The target was a DinB superfamily protein from Sediminibacillus.

Target sequence: METKKILLQQFNACHQENTWFVSLQSAVKGISAEQASWKNNESANSIWEIVNHLAYYNQRGLNQFKGNPDEMPAADNNHTFNNKVALNWPDTVHSIDKLMSEWITRIEESNEEYLEKWVSELTHLALHHTYHVGQIVQIRKSMGIWDSAQGVSG

Starting minibinder sequence: NKYEGMTDEQLYRLPMSELDEANFDIYDASDAAEAQGDLEEAARLFALSKQLSAVMNRKAADLEERQRRQ

Predicted complex (target, then binder):
């Protein structure tokens, strides 16, 4: 199986395709800006903060993948949850949606030799993404706003 | 589209929750038009969503300024 096929499978699962777990699109679908801002306590992250965090690392990784390393300064990991991608919730969701779509396009356009050099980094990005999507779903369950019809059957 | 042709001030008077929902719907419609190859419709809807976003951002900034002065 080509490296490209595996990476596309992973990034589609992260972004837009429910597989053994829900994608980010499914995890944030139908929530309001108020719900996205909700925090269980002062030390907890909101859904919006988690999305900002995902946007930061996926954008930083994409810049490096495109040959523009270090365009985004290194940030303290906790600070990335507060690094606003956009000033409102719909723009935030749209921004990360377009970012993940660009990732898929860039992987599709890349040759196997290039992707093999990047497979470790891209796998870490996908795992990091999925980990945090699981947190988003758990927050929605804690709020009583998770529709089981959005879940997976496998 | 219901919001097309509204001035920025007319949009500003709408509740933030309505603008939020409208912007999601318009982004979705723009993406759907693009997927169908209707690039003129997609661009028109995207421009409308940018107008809503600018109004939403201005409202949010105004609210923050009022809270800071409290």
């Amino acid at each position: 199986m080509e490296t490209k096929k595996i990476l596309l499978q992973q990034f589609n699962a992260c972004h837009q395709e429910n597989t053994w777990f829900v994608s980010l699109q499914s995890a944030v679908k139908g929530i309001s800006a108020e719900q996205a801002s909700w925090k269980n306590n002062e030390s907890a992250n909101s859904i919006w903060e988690i999305v900002n965090h995902l946007a930061y690392y996926n954008q930083r990784g994409l810049n490096q993948f495109k040959g523009n390393p270090d365009e985004m300064p290194a940030a303290d990991n906790n600070h990335t949850f507060n690094n606003k991608v956009a000033l409102n919730w719909p723009d935030t969701v749209h921004s990360i949606d377009k970012l993940m779509s660009e990732w898929i396009t860039r992987i599709e356009e890349s040759n196997e030799e290039y992707l093999e050099k990047w497979v470790s980094e891209l796998t870490h990005l996908a795992l990091h993404h999925t980990y945090h999507v699981g947190q988003i779903v758990q927050i929605r369950k804690s709020m009583g706003i998770w529709d089981s019809a959005q879940g997976v059957s496998g | 589209n219901k919001y097309e042709g509204m001035t920025d001030e007319q949009l500003y008077r709408l509740p933030m929750s309505e603008l939020d929902e409208a912007n999601f719907d318009i982004y979705d419609a723009s993406d759907a038009a693009e997927a169908q190859g209707d690039l003129e419709e997609a661009a028109r809807l995207f421009a409308l969503s940018k107008q809503l976003s600018a109004v939403m951002n201005r409202k949010a900034a105004d609210l923050e300024e009022r809270q800071r002065r409290q």

Nothing was measured in a laboratory: all structures were computed, and each mutation's effect was judged from the predicted interface.

## Mutant 1: Asp20Glu

The starting design served as the first template, the best design so far against which a mutant was compared. Its Asp20, in helix 2, rested against the target's Pro90. Swapped into the template, Asp20Glu was predicted to impair binding severely. The mutant could not be placed reliably on the target, so why one extra methylene cost so much in this setting remained unclear.

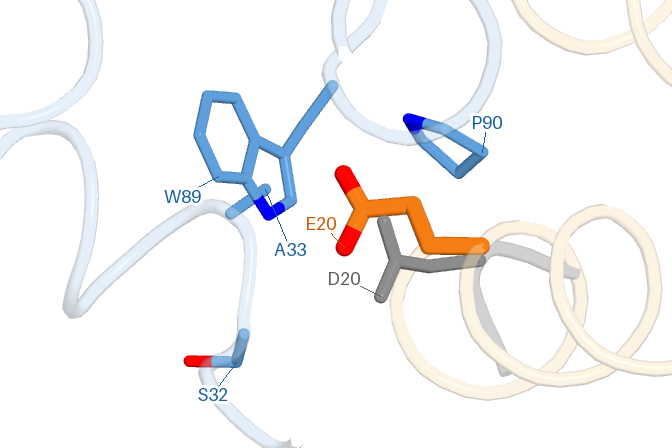
Asp20Glu overlaid on the template's pose near Ser32, Ala33, Trp89 and Pro90, with the old side chain gray, the new one orange and target residues blue. Only one of the repeated predictions is pictured each time, with dashes for its possible hydrogen bonds; only those that persist from model to model count as bonds in the text.

## Mutant 2: Arg13Asn

Arg13, in the binder's first helix, had no lasting contact with the target. The predicted result of Arg13Asn was essentially unchanged binding. Asparagine made no steady contact either, which probably explained why the lost charge mattered little. The template was retained.

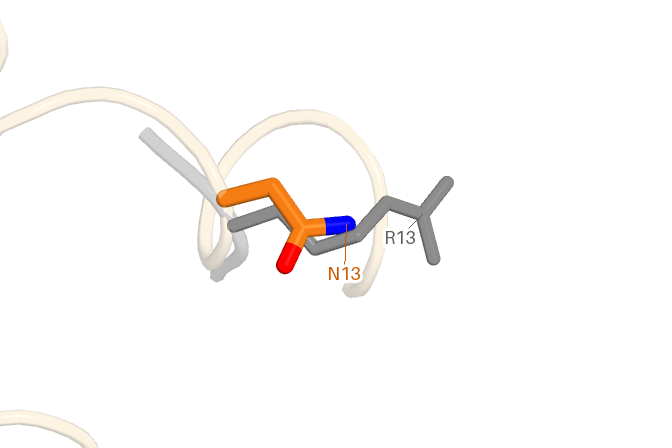
Arg13Asn, with no target residue near enough to be drawn.

## Mutant 3: Asp20Ser

Asp20Ser put a small, neutral side chain in place of the aspartate beside the target's Pro90. Versus the template, it was predicted to bind far worse. No dependable binding arrangement emerged. Serine may have offered too little surface to the proline, or the carboxylate may have been missed.

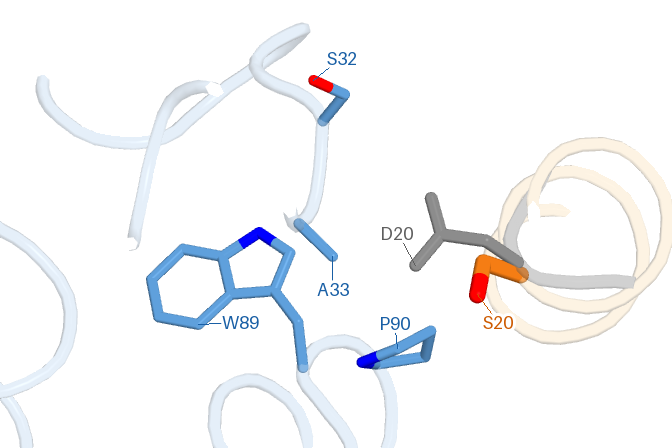
Asp20Ser superimposed on the template's pose, with target residues Ser32, Ala33, Trp89 and Pro90.

## Mutant 4: Asp20Trp

Asp20Trp brought a large aromatic group to the same contact with the target's Pro90. Its expected binding was much weaker than the template's, and its position on the target was uncertain. Although aromatic rings often stack well on proline, an indole was possibly too bulky here.

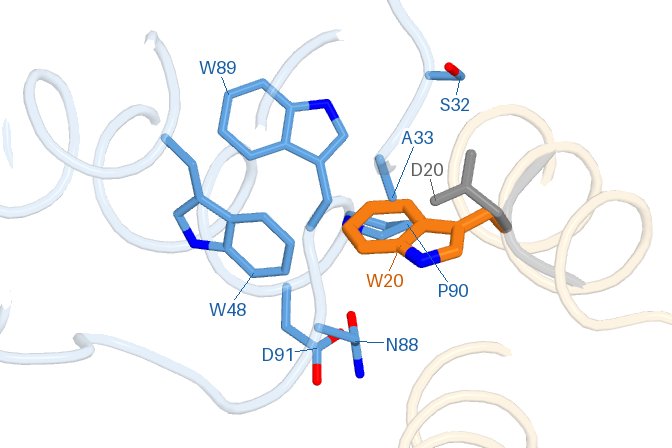
Asp20Trp laid onto the template's pose, with target residues including Ala33, Trp48, Trp89 and Pro90.

## Mutant 5: Asn57Ile

Asn57, in the binder's third helix, touched Leu87 and hydrogen-bonded to Asn88, both in a target loop. Asn57Ile marked a steep regression in predicted binding, with no well-defined complex. Isoleucine might have suited the leucine, but its side chain could form no hydrogen bond, a plausible cause of the loss.

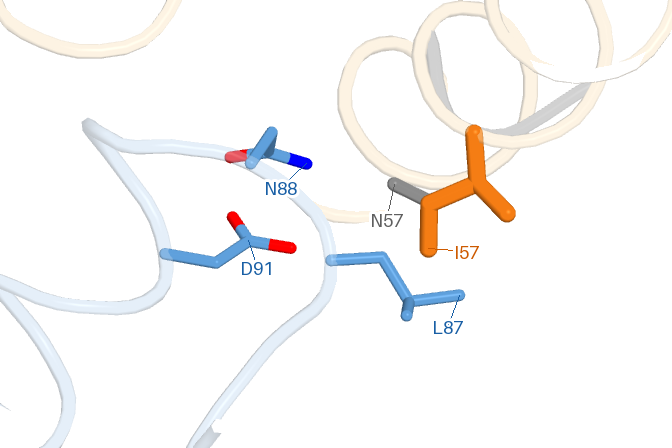
Asn57Ile overlaid on the template's pose beside target residues Leu87, Asn88 and Asp91.

## Mutant 6: Asn23Leu

Asn23, in helix 2 of the binder, lay against the target's Pro90. Benchmarked against the template, Asn23Leu ranked far higher for predicted binding. Leucine kept the contact, and its hydrocarbon probably matched the nonpolar proline ring better than an amide had. Elsewhere, the binder's Asp31 no longer sat close to the like-charged target Asp97, which may also have helped. This mutant became the template.

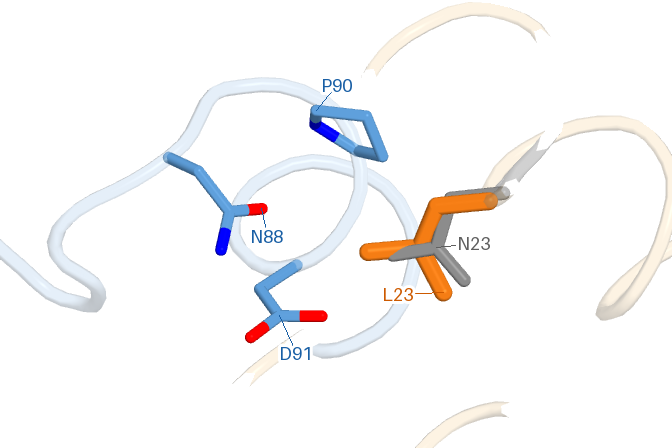
Asn23Leu with target residues Asn88, Pro90 and Asp91.

## Mutant 7: Asn57Gln

Asn57Gln lengthened the amide side chain that met the target's Leu87 and Asn88. Introduced into the new template, it sharply impaired predicted binding. Glutamine still touched Leu87, but the hydrogen bond to Asn88 was gone, and the binder's Met56 lost contact with the target's Pro90. The amide apparently had to sit at the right distance from the backbone.

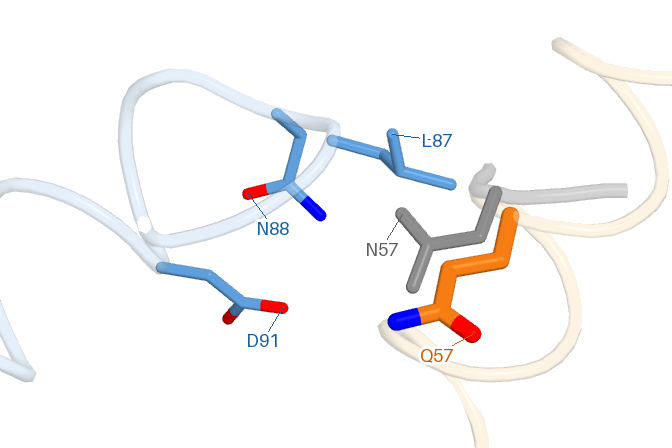
Asn57Gln with target residues Leu87, Asn88 and Asp91.

## Mutant 8: Ala43Glu

Ala43, in helix 3 of the binder, did not consistently touch the target. The verdict on Ala43Glu was that predicted binding stayed about the same. Glutamate also found no steady partner, so the added charge presumably lay outside the interface. The mutation was not carried forward.

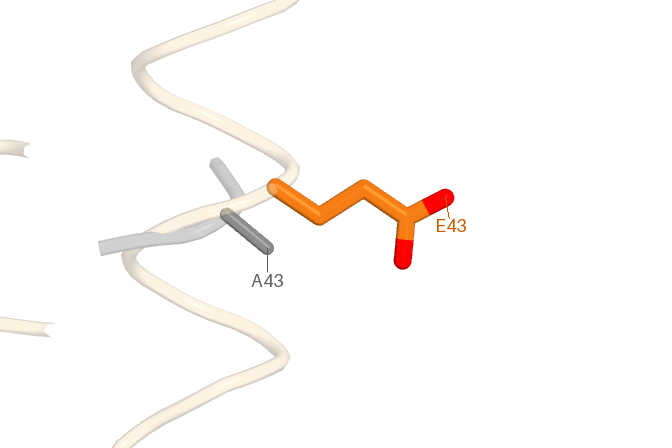
Ala43Glu, with no target residue within drawing range.

## Mutant 9: Phe24Ile

Phe24, in the binder's second helix, nestled against Trp89, Pro90 and Val93, a hydrophobic patch on a target helix. Relative to the template, Phe24Ile was predicted to bind much worse. Isoleucine retained only Pro90, suggesting that a shorter, branched side chain could not span the patch as the ring had.

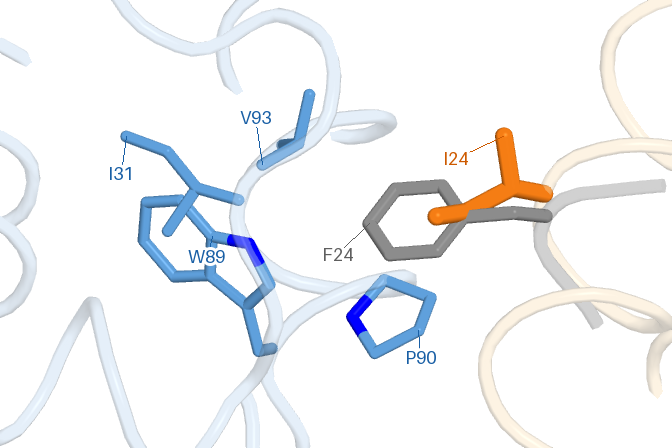
Phe24Ile with target residues Ile31, Trp89, Pro90 and Val93.

## Mutant 10: Leu23Phe

Leu23Phe enlarged the binder's hydrophobic residue lying on the target's Pro90. Binding was expected to be far weaker than the template's, and the complex was no longer modelled with confidence. Hydrophobicity alone seemed insufficient, and the rigid ring may have been too large for the space that leucine filled.

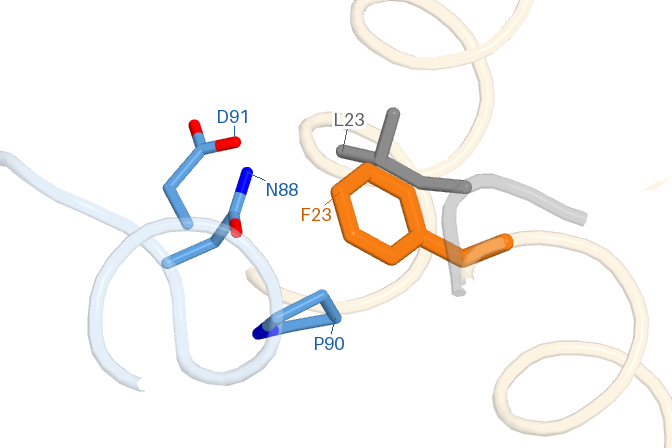
Leu23Phe with target residues Asn88, Pro90 and Asp91.

## Mutant 11: Ser53Leu

Ser53, in helix 3 of the binder, hydrogen-bonded to the target's Asp91. Ser53Leu was a large step back in predicted binding and gave no trustworthy placement. It removed the hydroxyl and added nonpolar bulk beside a carboxylate, and either change could have been responsible.

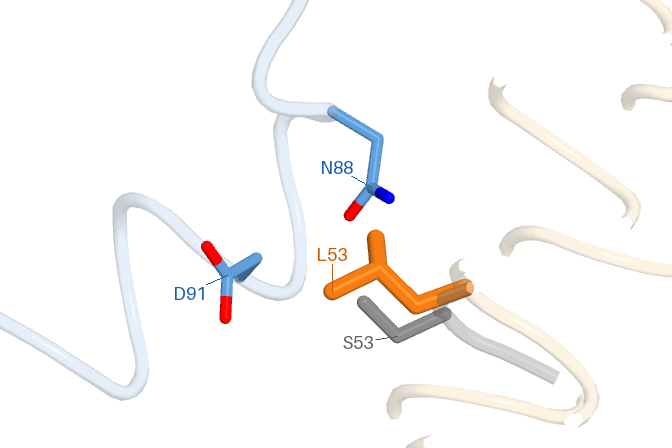
Ser53Leu with target residues Asn88 and Asp91.

## Mutant 12: Phe24Leu

Phe24Leu offered another aliphatic replacement for the ring that covered the target's Trp89, Pro90 and Val93. It ranked far below the template for predicted binding. Like isoleucine, leucine touched only Pro90, and the binder's Asp31 again approached the target's Asp97. Moving the branch point apparently did nothing to restore coverage of the patch.

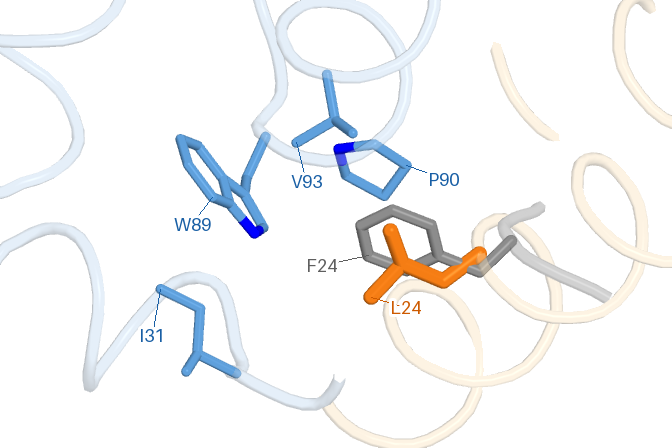
Phe24Leu with target residues Ile31, Trp89, Pro90 and Val93.

## Mutant 13: Asp20Phe

The binder's Asp20 still bordered the target's Pro90 in the Leu23 template. Substituted there, Asp20Phe was predicted to weaken binding greatly. As with tryptophan, no reliable complex resulted, suggesting that the site disfavored aromatic bulk, needed an acidic group, or both.

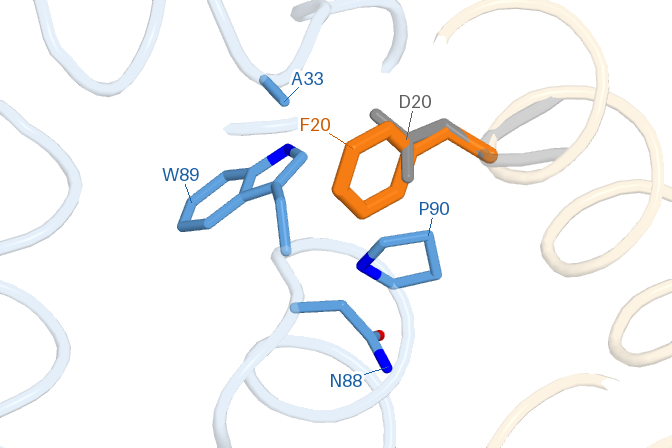
Asp20Phe superimposed on the template's pose, with target residues Ala33, Asn88, Trp89 and Pro90.

## Mutant 14: Tyr27Phe

Tyr27, in the binder's second helix, hydrogen-bonded to the target's Asp91 and leaned on His94. On balance, Tyr27Phe left predicted binding about where it had been. Phenylalanine gave up the hydrogen bond but touched Pro90, Asp91 and His94, while the binder's Asp31 gained a hydrogen bond to His94. These contacts may have offset the missing hydroxyl. The template kept its tyrosine.

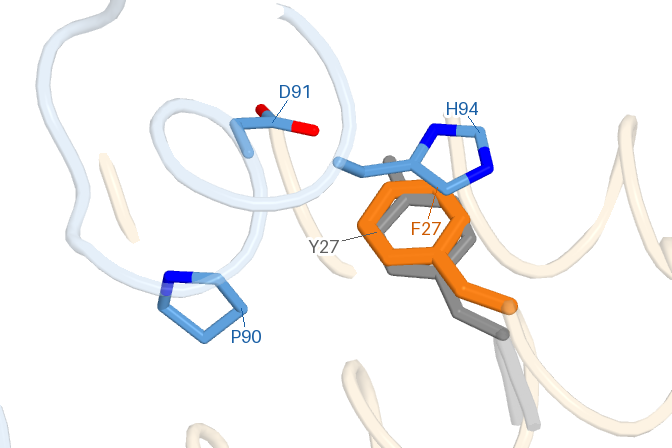
Tyr27Phe with target residues Pro90, Asp91 and His94.

## Mutant 15: Leu23Arg

Leu23Arg replaced the binder's leucine on the target's Pro90 with a long, positively charged side chain. Compared with the template, it was predicted to bind far worse and could not be positioned with any certainty. The target's nearby Asp91 evidently offered no rescue. Together with asparagine and phenylalanine, arginine pointed to a site that preferred a moderately sized nonpolar group.

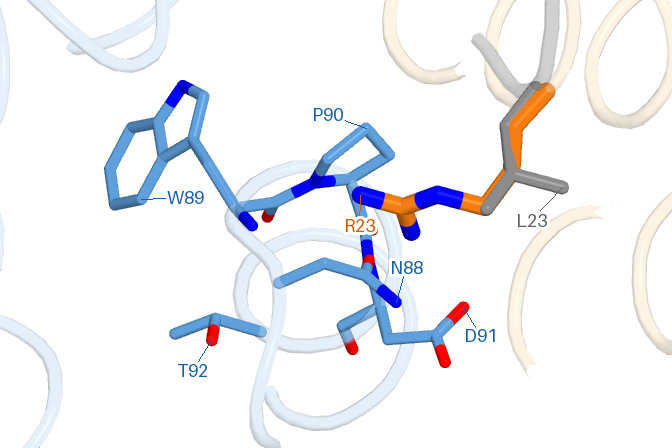
Leu23Arg laid onto the template's pose, with target residues including Asn88, Pro90 and Asp91.

## Mutant 16: Phe24Met

Phe24Met put a flexible, unbranched side chain where the binder's ring met the target's Trp89, Pro90 and Val93. Expected binding was weaker than the template's, though the drop was smaller than with isoleucine or leucine. Methionine held Pro90 and Val93 but missed Trp89. Its reach probably preserved more of the patch without replacing the aromatic contact.

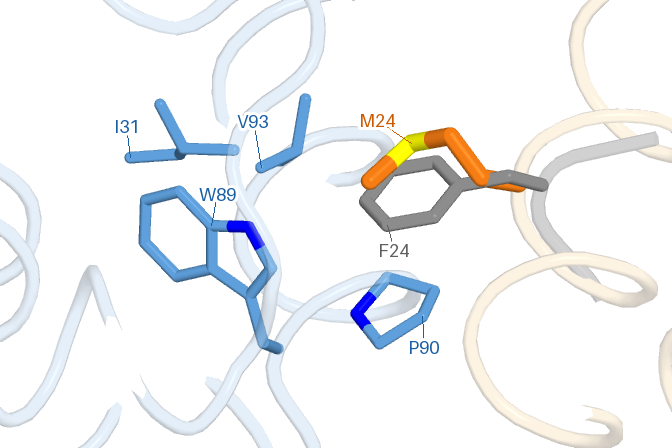
Phe24Met with target residues Ile31, Trp89, Pro90 and Val93.

## Mutant 17: Asp20Glu

Asp20Glu again extended the binder's acidic side chain next to the target's Pro90, this time with leucine at position 23. It was an improvement on the template in predicted binding. Glutamate kept the Pro90 contact and also reached Ala33, touching it and hydrogen-bonding to its backbone.

The same mutation had been strongly unfavorable alongside Asn23, the only other difference between the two mutants. Leu23, about one helical turn away, may have steadied the interface enough for the longer side chain to be useful. The design carrying Asp20Glu+Asn23Leu became the template.

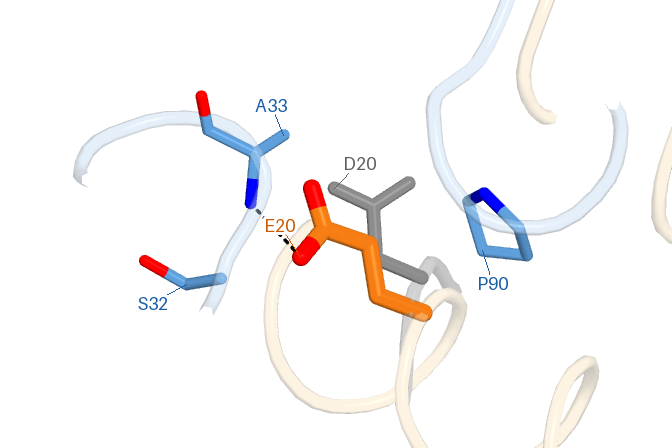
Asp20Glu with target residues Ser32, Ala33 and Pro90.

## Mutant 18: Asn57Ser

Asn57Ser shortened the binder's polar side chain that touched the target's Leu87 and hydrogen-bonded to Asn88. Set against the template, it ranked much lower for predicted binding. Serine made no persistent contact and was probably too short to reach the loop. Like isoleucine and glutamine, it did not reproduce asparagine's hydrogen bond.

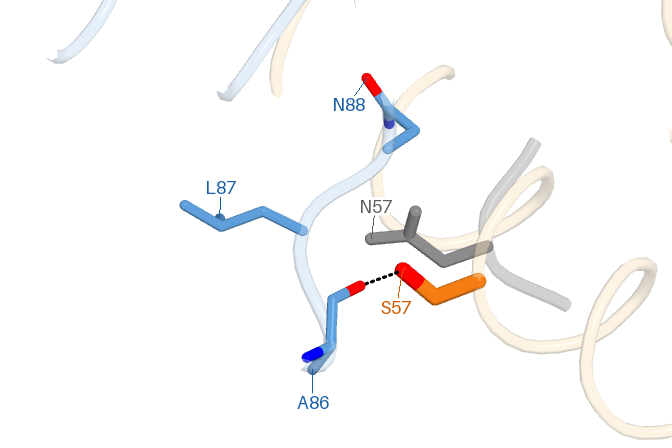
Asn57Ser with target residues Ala86, Leu87 and Asn88.

## Mutant 19: Phe24Tyr

Phe24Tyr added a hydroxyl to the binder's ring on the target's Trp89, Pro90 and Val93. In the template, this change was predicted to impair binding heavily. Tyrosine touched only Val93. The hydroxyl may have lacked room or a polar partner, displacing the ring from the rest of the patch.

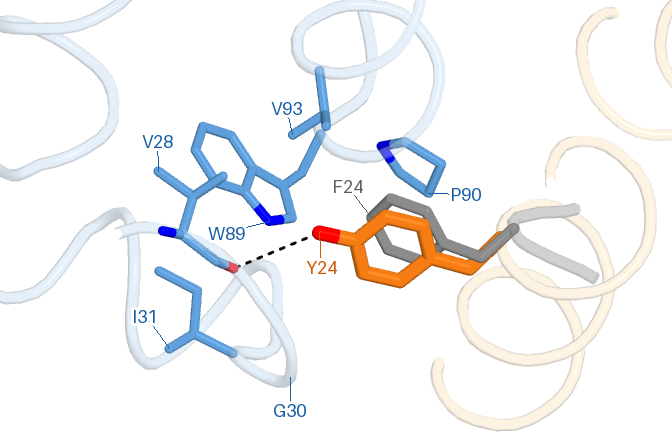
Phe24Tyr with target residues including Ile31, Trp89, Pro90 and Val93.

## What the predictions favored

The best design was mutant 17, carrying Asp20Glu+Asn23Leu. Its modelled interface was confident, and its predicted binding far exceeded that of the starting design.

Final sequence: NKYEGMTDEQLYRLPMSELEEALFDIYDASDAAEAQGDLEEAARLFALSKQLSAVMNRKAADLEERQRRQ

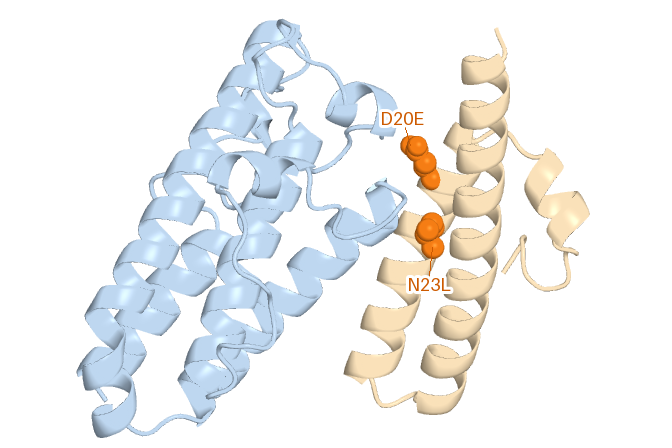
The final complex, with the target pale blue, the binder pale orange and the Glu20 and Leu23 side chains as orange spheres.

The predictions favored a binder that surrounded the target's Pro90 with closely fitted side chains, supplied here by Glu20, Leu23, Phe24 and Met56. Position 23 did best with leucine, ahead of polar, charged or aromatic alternatives. Position 24 called for phenylalanine, the only residue tried that covered Trp89, Pro90 and Val93 together. At position 20, glutamate gained a hold on the target's Ala33 backbone, but was favored only once Leu23 was present.

Around this core, the predictions favored short polar side chains on helix 3: Ser53 for hydrogen bonds to the target's Asn88 and Asp91, and Asn57 for the Leu87–Asn88 loop. Position 27 accepted either tyrosine or phenylalanine against the target's His94. The binder's Asp31 formed a salt bridge to the target's Lys98, although, like Met56, it was never varied. Positions 13 and 43, away from the contacts, tolerated the changes tried.

The changes to avoid, on these predictions, were serine or aromatic rings at position 20, anything larger than leucine at 23, a missing ring or an added hydroxyl at 24, nonpolar bulk at 53, and a longer, shorter or nonpolar replacement for Asn57.